# Substitutions in an antibody Fv against a Halorubellus output domain protein

The target was a halobacterial output domain-containing protein from Halorubellus, possibly a single domain of it.

Target sequence: MNAPSFEPTFDADDGRYHLECSWDGRDQPGLVVIQAVADVLGRDPLDLEPLQATVDVDALTKLLTRHETPSLLVTFEYADATVTIDRSGSVTIDPD

Starting Fv: VH: EVQLLQSGAELVRPGALVKLSCKASGFSIASGGIHWVKQRPEQGLEWFGWIIQSQGATIYDPKFQGKASITADTSSNTAYLQLSSLTSEDTAVYYCAGSGQEESGMRYWGQGTSVTVSS VL: DVLMTQTPLSLPVSLGDQASISCRSSQSLQRIRGNRPLEWYLQKPGQSPKLLIYKASNRASGVPDRFSGSGSGTDFTLKISRVEAEDLGVYYCFQNSFLYQTFGGGTKLEIK

Computed backbone of the complex, before any changes:
């Protein structure tokens, strides 16, 4: 059974956490970021600062879900981590 | 003391729209989350979705997307569930439940609102 | 997408018995740092549900120590060491991934 997973996986080679998602389904980029950062930091999503205070979540969603080339990559700091996210569904979390 | 007080029972016709309310006291919905849970007669619990005001986010179970609209008014500390295009399958008790910042889980539950869709 | 399967559907007991209720998820609930987003709720007849266990094994405030939760991965168990009359009702497991939250089908604990 190959169900989607939102759990970040630690990569010892780069010291970062990675997950793969699909933006074509019910997965919304902003919600995925909140959950992934919460997982990596060991915090409850309700305890994280608002993602909207860091990025325009609607704009981020539109950039990642439009049918354009897959060469878009967005990087920003959120809570105590650096987040990198792209159109292919790759999300990377680098905790401070 | 935390309380979630839900609006009164509804008797409505098929195709109608209903808006249920859930007023919180003893905690702020601005910093917590409010879930909505459906229970049809003699059936189990179904999670509908939740609103997380601290994140400005609303998450729905896909089965209820388009049927339900979850909103909140932080000035009145009240969450709302709006159900549209009602059918007999919407006849149920609807609970609101609150999640606080200090502990996981749906810690506080409203008393439930009975919605009956009758033709 | 995460299905939660509870067994048994009905569990008849005598007061004082030990009871054990199983919950199986269609995919692992194991999170990084060992977090297990699995909860147990009790709904007594005519009442709203009440949280018993969170994070698979932690008792919520005010829950007696005769209740214990355990498990990891896809298999979780709620145990009641000595069933009392106020424990009767329907028990639900619940997984609370931020994006995917699902109740199990329920287990009715009732007197033989």
């Amino acid at each position: 059974m190959n169900a989607p997973s939102f759990e970040p996986t630690f990569d010892a080679d780069d010291g970062r956490y990675h997950l793969e998602c699909s933006w074509d389904g019910r997965d919304q980029p902003g919600l995925v970021v909140i959950q992934a950062v919460a997982d990596v930091l060991g915090r409850d999503p309700l305890d994280l600062e608002p993602l909207q205070a860091t990025v325009d979540v609607d704009a981020l969603t539109k950039l990642l879900t439009r049918h354009e080339t897959p060469s878009l990559l967005v990087t920003f700091e959120y809570a105590d981590a650096t987040v990198t996210i792209d159109r292919s569904g790759s999300v990377t979390i680098d905790p401070d | 003391e935390v309380q979630l007080l839900q609006s009164g029972a509804e008797l409505v016709r098929p195709g109608a729209l209903v808006k249920l309310s859930c007023k919180a006291s003893g905690f702020s919905i601005a910093s917590g989350g409010i879930h909505w849970v459906k229970q049809r007669p003699e059936q189990g619990l179904e999670w509908f979705g939740w609103i997380i005001q601290s994140q400005g986010a609303t998450i729905y179970d896909p089965k209820f997307q388009g049927k339900a609209s979850i909103t909140a008014d932080t000035s009145s500390n009240t969450a709302y569930l709006q159900l549209s295009s009602l059918t007999s399958e919407d006849t149920a008790v609807y609970y609101c439940a609150g999640s606080g910042q200090e502990e996981s889980g749906m810690r506080y539950w409203g008393q439930g609102t009975s919605v009956t869709v009758s033709s | 997408d995460v299905l939660m399967t509870q067994t048994p559907l009905s569990l008849p007991v005598s007061l004082g018995d030990q009871a054990s209720i199983s919950c199986r998820s269609s995919q692992s609930l194991q999170r990084i740092r060992g977090n297990r987003p699995l909860e147990w709720y009790l709904q007594k007849p005519g009442q709203s549900p009440k949280l018993l266990i969170y994070k698979a094994s932690n008792r919520a405030s005010g829950v007696p120590d005769r209740f214990s939760g355990s498990g990891s991965g896809t298999d979780f168990t709620l145990k009641i060491s000595r069933v009392e009359a106020e424990d009767l009702g329907v028990y639900y497991c619940f997984q609370n991934s931020f994006l995917y939250q699902t109740f199990g089908g329920g287990t009715k604990l009732e007197i033989k």

Numbering runs sequentially along each chain. Binder residues are marked VH or VL, and unmarked residues belong to the target.

The site combined hydrophobic helical residues, including L31, I34, P45 and L46, with acidic ones such as D27 and D39. At the start, VH W50 and VH I52 lay against L46, while VH Q55 hydrogen-bonded to Y78 and the backbone of L48, E49 and L51. VL F98 rested on L31, I34, Q35 and P45, and VL R31 formed a salt bridge with D39.

All structures and outcomes were inferred from computational predictions, and none was measured. Each variant was compared with the incumbent, the best design up to that point.

## 1. VH S99F + VL R31Q + VL I32V

This combination was a large predicted loss for binding. VL R31 had paired with D39, VL I32 had contacted E7, Y17, D39 and V40, and VH S99 had only grazed L46. The variant could not be placed reliably on the target. Losing the charge pair and shortening a packed side chain may both have hurt, as may the bulky phenylalanine.

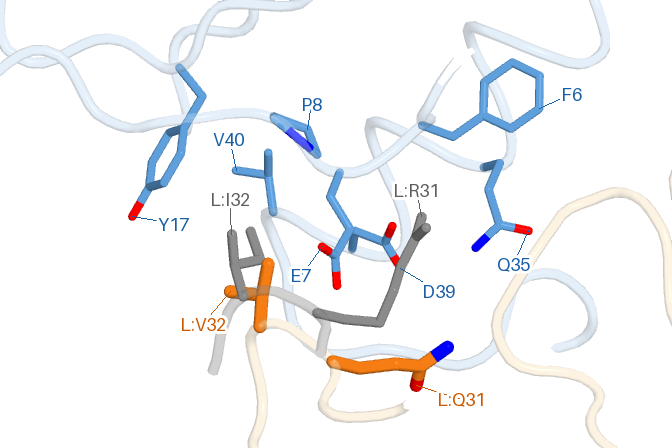
VL I32V and VL R31Q near target E7, Y17, D39 and V40, with old side chains gray, new ones orange and target residues blue. Dashes in these pictures mark polar contacts in a single prediction; the discussion ignores those that don't recur across predictions.

## 2. VH I52Y + VL Q30L + VL F98H

For this binder, these substitutions were predicted to hinder binding severely. VH I52 and VL F98 had covered hydrophobic surface, whereas VL Q30 had merely brushed E7. No dependable pose emerged. Histidine may have been too small and polar to replace phenylalanine, or tyrosine too large beside L46.

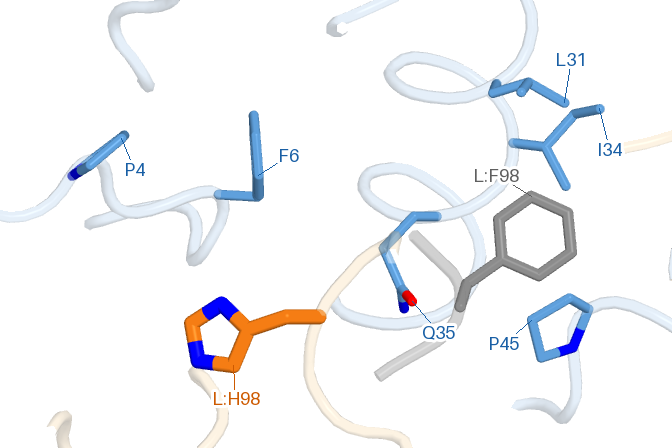
VL F98H laid onto the earlier pose, beside target L31, I34, Q35 and P45.

## 3. VH Q101E + VL L99E

With these glutamates, modelled association seemed to deteriorate sharply. VL L99 had lain against F6 and L31, and VH Q101 had skimmed D47. The new contacts were uncertain, but adding negative charge opposite an acidic surface plausibly caused repulsion.

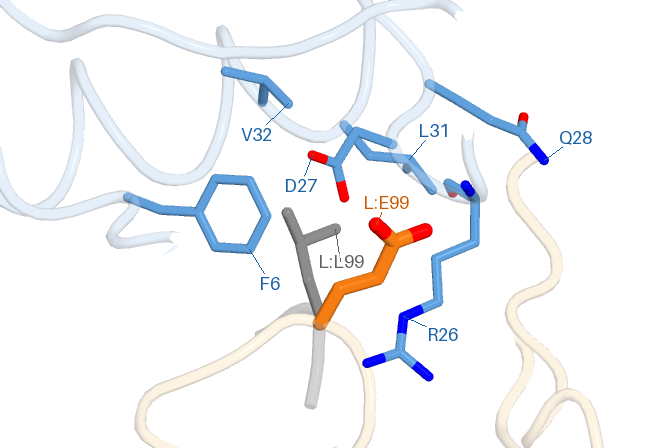
VL L99E laid onto the earlier pose, near target F6, D27 and L31.

## 4. VL Q30L + VL L99R

In the prediction, this pair rendered the binder far less sticky toward the target. Arginine replaced the leucine on F6 and L31, and leucine replaced the glutamine near E7. Without a trustworthy pose, the cause stayed open, though added positive charge evidently did not guarantee a gain.

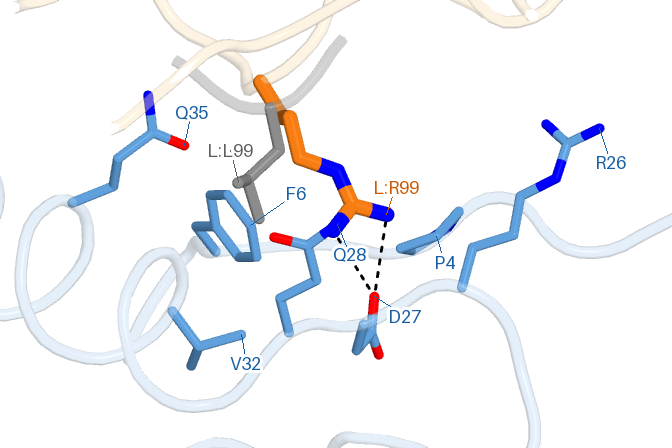
VL L99R among target F6, D27, V32 and Q35.

## 5. VH A57G + VH I59F + VH S104I

In silico, this variant's affinity declined relative to the incumbent, still the starting design. VH I59 had packed against L31, while VH A57 and VH S104 had lightly touched L31 and D44, respectively. The new placement was unreliable. Phenylalanine may have fitted poorly, or glycine may have loosened CDR-H2.

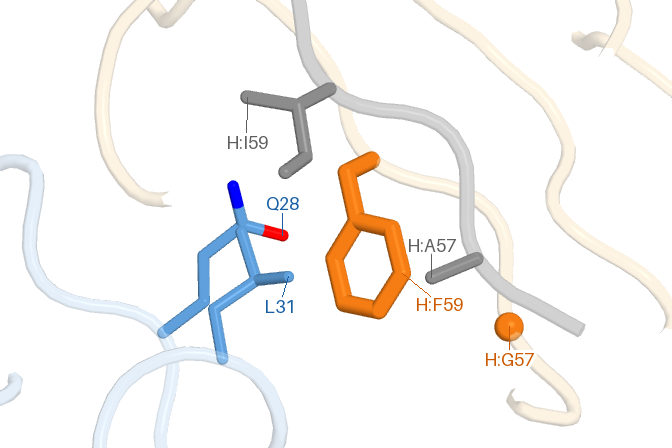
VH I59F and VH A57G beside target Q28 and L31.

## 6. VH Q101R + VL Q101R

The paired arginines were a predicted gain for binding. Where glutamine had only skimmed D47, VH R101 packed against it and hydrogen-bonded to the L46 backbone. VL R101 formed a hydrogen bond to Q35 from a position that had lacked steady contact. Meanwhile, VL I32 let go of E7 and D39.

Long, cationic hydrogen-bond donors probably suited this acidic surface, although their contributions could not be separated. Both were carried forward.

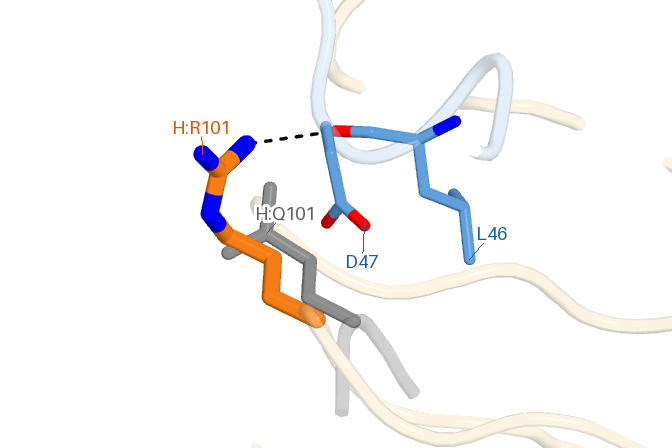
VH Q101R beside target L46 and D47.

## 7. VH R101P + VL I32R

For this binder, the pair hindered predicted binding. Proline, which cannot donate a hydrogen bond, kept only faint contact with L46 and D47. VL I32 had packed against F10 and Y17, but its replacement just brushed Y17, D39 and V40. A new bond from VH S54 to the L46 backbone apparently did not compensate, and the incumbent stayed.

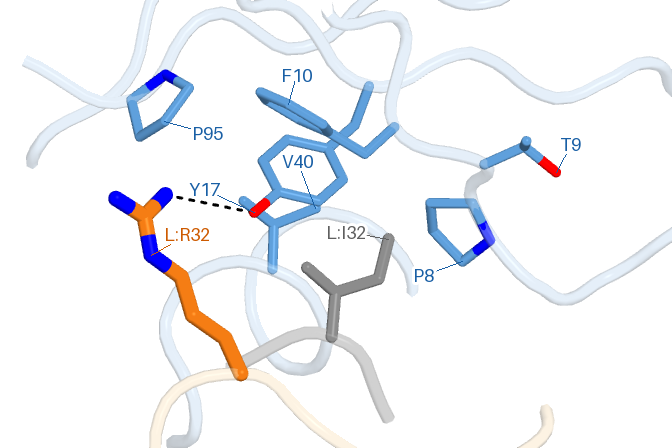
VL I32R near target F10, Y17, V40 and P95.

## 8. VH E102G + VL I32R + VL L99K

With these substitutions, computed association seemed to improve. VH G102 kept the backbone hydrogen bond to D47 while shedding a carboxylate that may have repelled it. VL R32 settled against Y17 and P95, where isoleucine had met F10 and Y17. VL K99 exchanged leucine's contact with L31 for a salt bridge to D27.

Elsewhere, VH I59 gained contact with Q35, while VH R101 lost its packing on D47 and VL R101 its bond to Q35. Better charge complementarity was a plausible explanation, but VL I32R had also appeared in a losing variant, so credit belonged to the set. It became the incumbent.

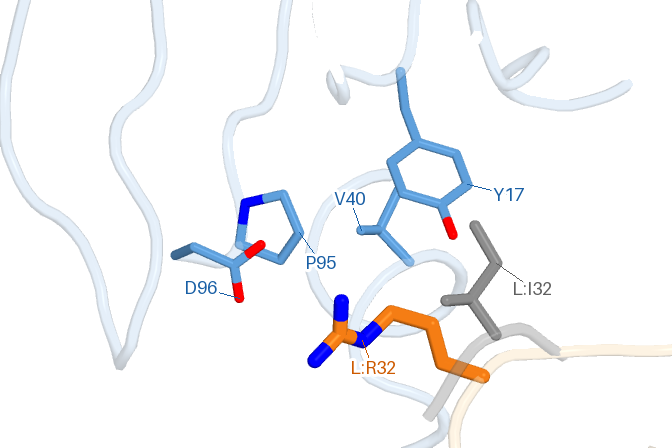
VL I32R near target Y17, V40, P95 and D96, with the old binder laid onto the new pose.

## 9. VH G56D + VL R33N + VL F98Y

As modelled, these changes made the binder stickier toward the target. VL R33 had scarcely reached L41, whereas asparagine hydrogen-bonded to the backbone of L41 and G42. VL R31 and VL N35 also gained contact with G42, suggesting that the short amide let CDR-L1 sit closer.

VL F98 had by now come to lie among F6, E7, P8, L19, Q35, A36 and D39. Tyrosine kept that packing and added a backbone hydrogen bond with D39. VH position 56 had no steady contact before or after. All three substitutions were carried forward, their separate effects unknown.

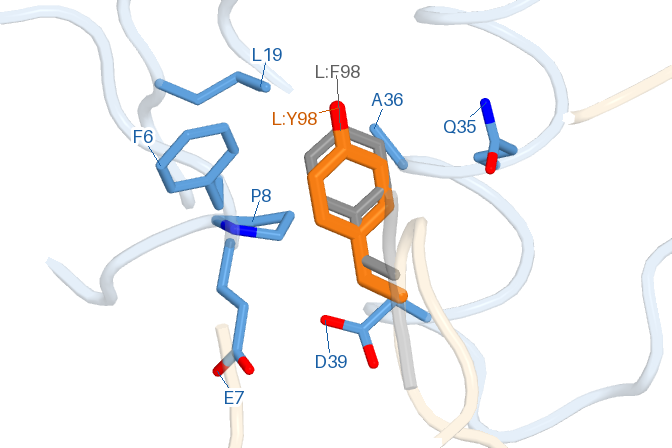
VL F98Y among target F6, P8, L19, Q35 and D39.

## 10. VH A57L + VH S99R

In silico, this variant's affinity was on par with the incumbent's. Both positions had been marginal contacts. Now VH L57 packed against L31, Q35 and P45, and VH R99 formed salt bridges with D44 and D47. However, the pose shifted, and packing was lost between VH I59 and Q35 and between VL R31 and D39. Gains and losses may have cancelled, and neither substitution was kept.

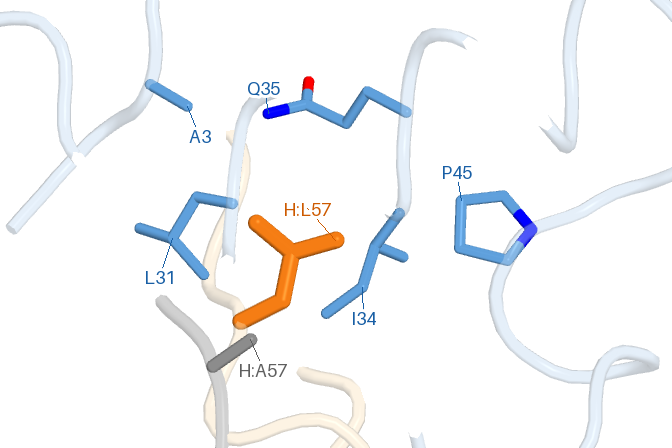
VH A57L beside target L31, Q35 and P45.

## 11. VH S31D + VH A57L + VL R36T

This set was a predicted loss for binding. VH L57 again reached L31, Q35 and P45, with a similar shift and the same lost packing. VH position 31 still only grazed L46, and VL position 36 had no steady contact either way. Adding an aspartate and removing an arginine may have weakened longer-range attraction to the acidic target.

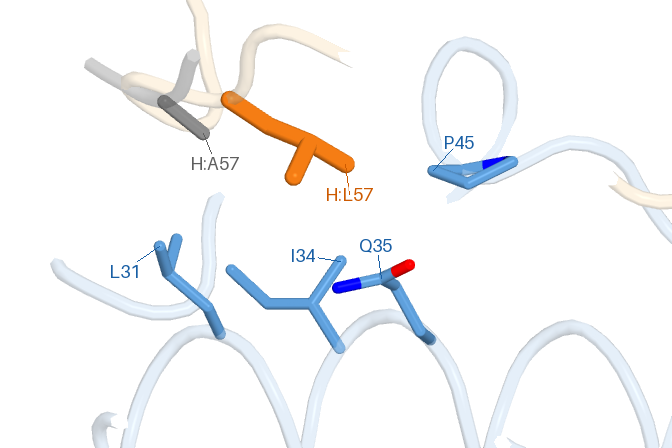
VH A57L near target L31, I34, Q35 and P45.

## 12. VH I29L + VH S31D + VH G100K

For this binder, the combination was computed to be binding-neutral. VH position 29 remained without steady contact, and VH positions 31 and 100 stayed at the fringe of L46. The unchanged contacts and net charge were consistent with the result, and the incumbent was retained.

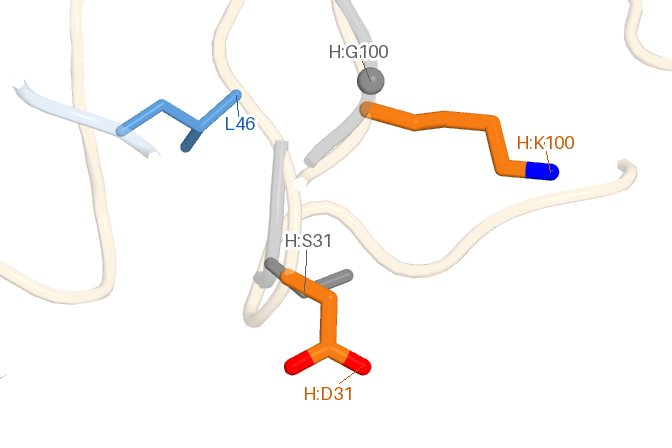
VH S31D and VH G100K near target L46.

## 13. VH G100L + VL Y98W + VL K99L

With these changes, predicted association seemed to hold. VL W98 covered the same residues as tyrosine, bonding to the F6 backbone instead of to D39. VL L99 gave up F6 and the D27 salt bridge for packing on P4 and Q35 and a backbone bond with Q35. VH L100, like glycine, hardly met L46. The CDR-L3 contacts appeared to be an even trade, and the variant was not adopted.

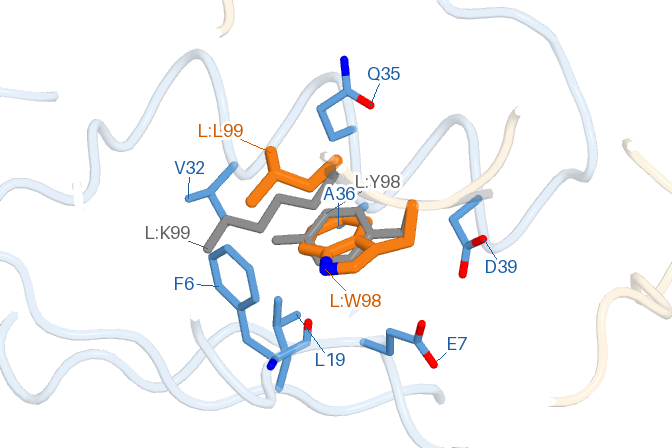
VL Y98W and VL K99L among target F6, L19, Q35 and D39.

## 14. VH G32K + VH G100A + VL Y98L

In the prediction, this set left the binder much less sticky toward the target. Both VH glycines had bordered L46, while VL Y98 had bridged the target's N-terminal loop and the helix carrying Q35 and D39. No reliable pose was found. Leucine probably could not replace the broad aromatic face, though lysine beside L46 could also have interfered.

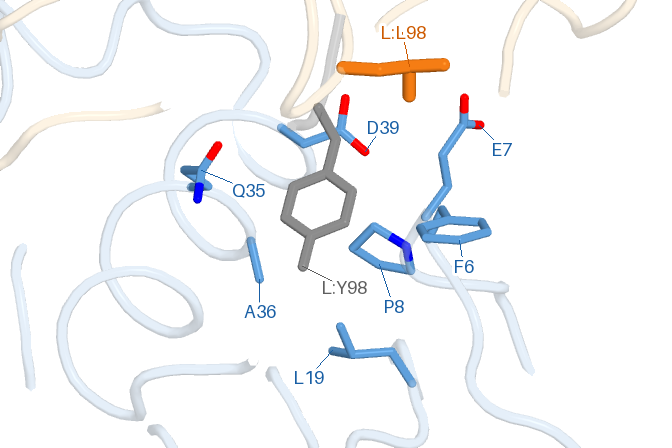
VL Y98L laid onto the earlier pose, among target F6, P8, L19, Q35 and D39.

## 15. VH G32R + VH I52A + VL S97T

In silico, this variant's affinity fell far below the incumbent's. VH I52 had packed against L46, with VH G32 at its edge, and VL S97 had lightly touched E7 and D39. The new arrangement was uncertain. Alanine may have uncovered L46, and arginine may have crowded it, as suspected for lysine in variant 14.

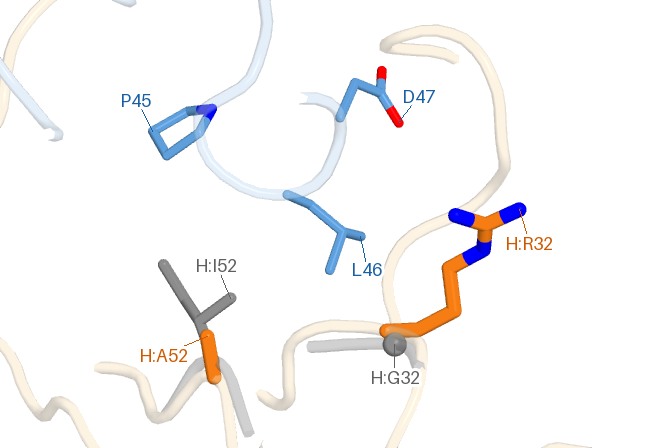
VH I52A and VH G32R laid onto the earlier pose, beside target P45, L46 and D47.

## 16. VH S99R + VH G100K

This pair was a computed loss for binding. Unlike serine, VH R99 packed against D44 and L46 and formed salt bridges with D44 and D47, while VH position 100 remained peripheral. VH I59 lost Q35, and VL N33 lost its bond to the L41 backbone. The new charge pairs may not have repaid those losses and the cost of stripping water from charged groups.

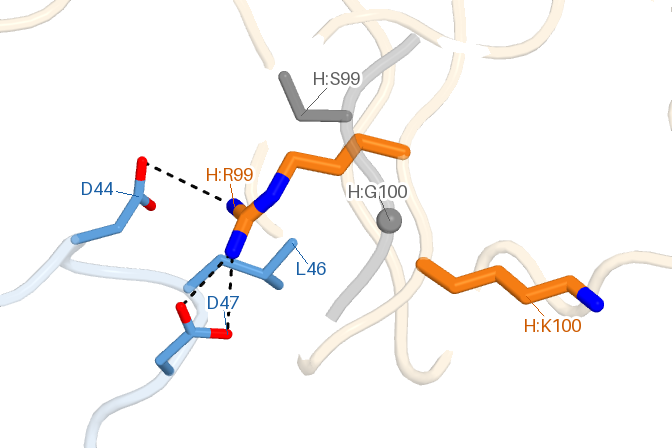
VH S99R and VH G100K near target D44, L46 and D47.

## 17. VH S31D + VH S99R

For this binder, these substitutions were predicted to hinder binding. VH R99 again engaged D44, D47 and L46, and VH position 31 still only brushed L46. VL R32 gained bonds to the backbone of P8 and D39, but VL R31 lost its salt bridge to D39, and VH I59 moved from Q35 to L31. Every variant with VH S99R had given up established contacts, suggesting that the arginine was accommodated at their expense, though it was never tested alone.

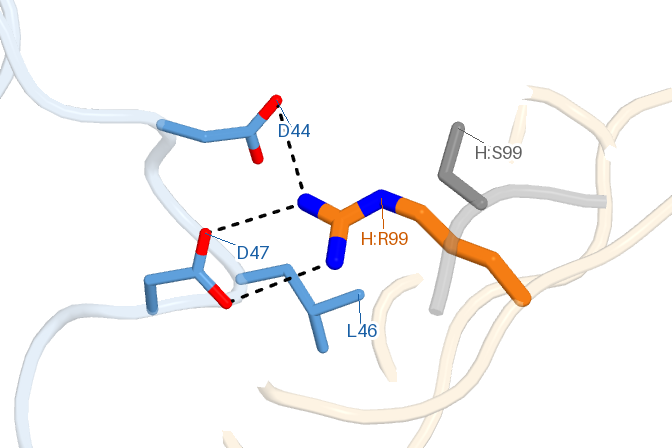
VH S99R beside target D44, L46 and D47.

## The resulting design

Variant 9 was the best overall and was predicted to bind far better than the start, with moderate confidence in its modelled interface. It carried VH G56D + Q101R + E102G and VL I32R + R33N + F98Y + L99K + Q101R.

Final Fv: VH: EVQLLQSGAELVRPGALVKLSCKASGFSIASGGIHWVKQRPEQGLEWFGWIIQSQDATIYDPKFQGKASITADTSSNTAYLQLSSLTSEDTAVYYCAGSGRGESGMRYWGQGTSVTVSS VL: DVLMTQTPLSLPVSLGDQASISCRSSQSLQRRNGNRPLEWYLQKPGQSPKLLIYKASNRASGVPDRFSGSGSGTDFTLKISRVEAEDLGVYYCFQNSYKYRTFGGGTKLEIK

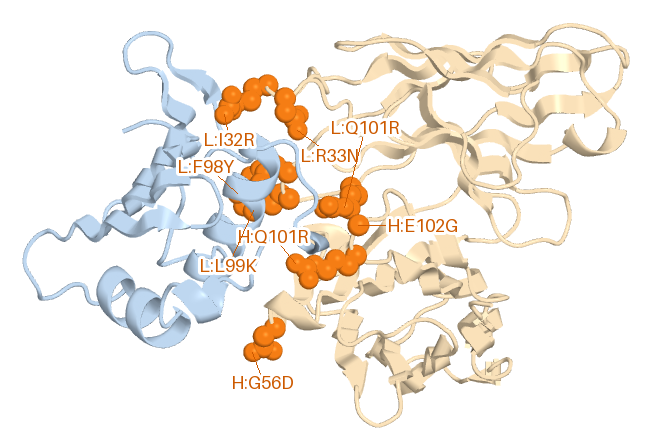
The whole final complex, with the target pale blue, the binder pale orange and side chains that differ from the start as orange spheres.

## What the predictions favored

The predictions favored a large aromatic residue at VL 98, lying between the target's F6–P8 loop and Q35–D39. Phenylalanine, tyrosine and tryptophan were all accommodated, whereas histidine and leucine appeared only in much poorer combinations. In CDR-L1, the preferred arrangement had VL R31 paired with D39, VL R32 on Y17 and P95, and short amides at VL 33 and 35 bonding to the backbone around G42. VL 99 accepted leucine or a lysine reaching D27, but variants with glutamate or arginine there fared badly.

On VH, the favored design kept hydrophobic residues at 50, 52 and 59 against P45, L46 and Q35, along with the hydrogen bonds of VH Q55, which was never varied. Near D47, it had arginine at VH 101 and glycine at VH 102.

The predictions argued against acidic side chains beside D47, long basic residues at VH 32, resizing VH I52, and pursuing salt bridges from VH 99 at the cost of existing contacts. Because substitutions always came in groups, each of these preferences remained an inference.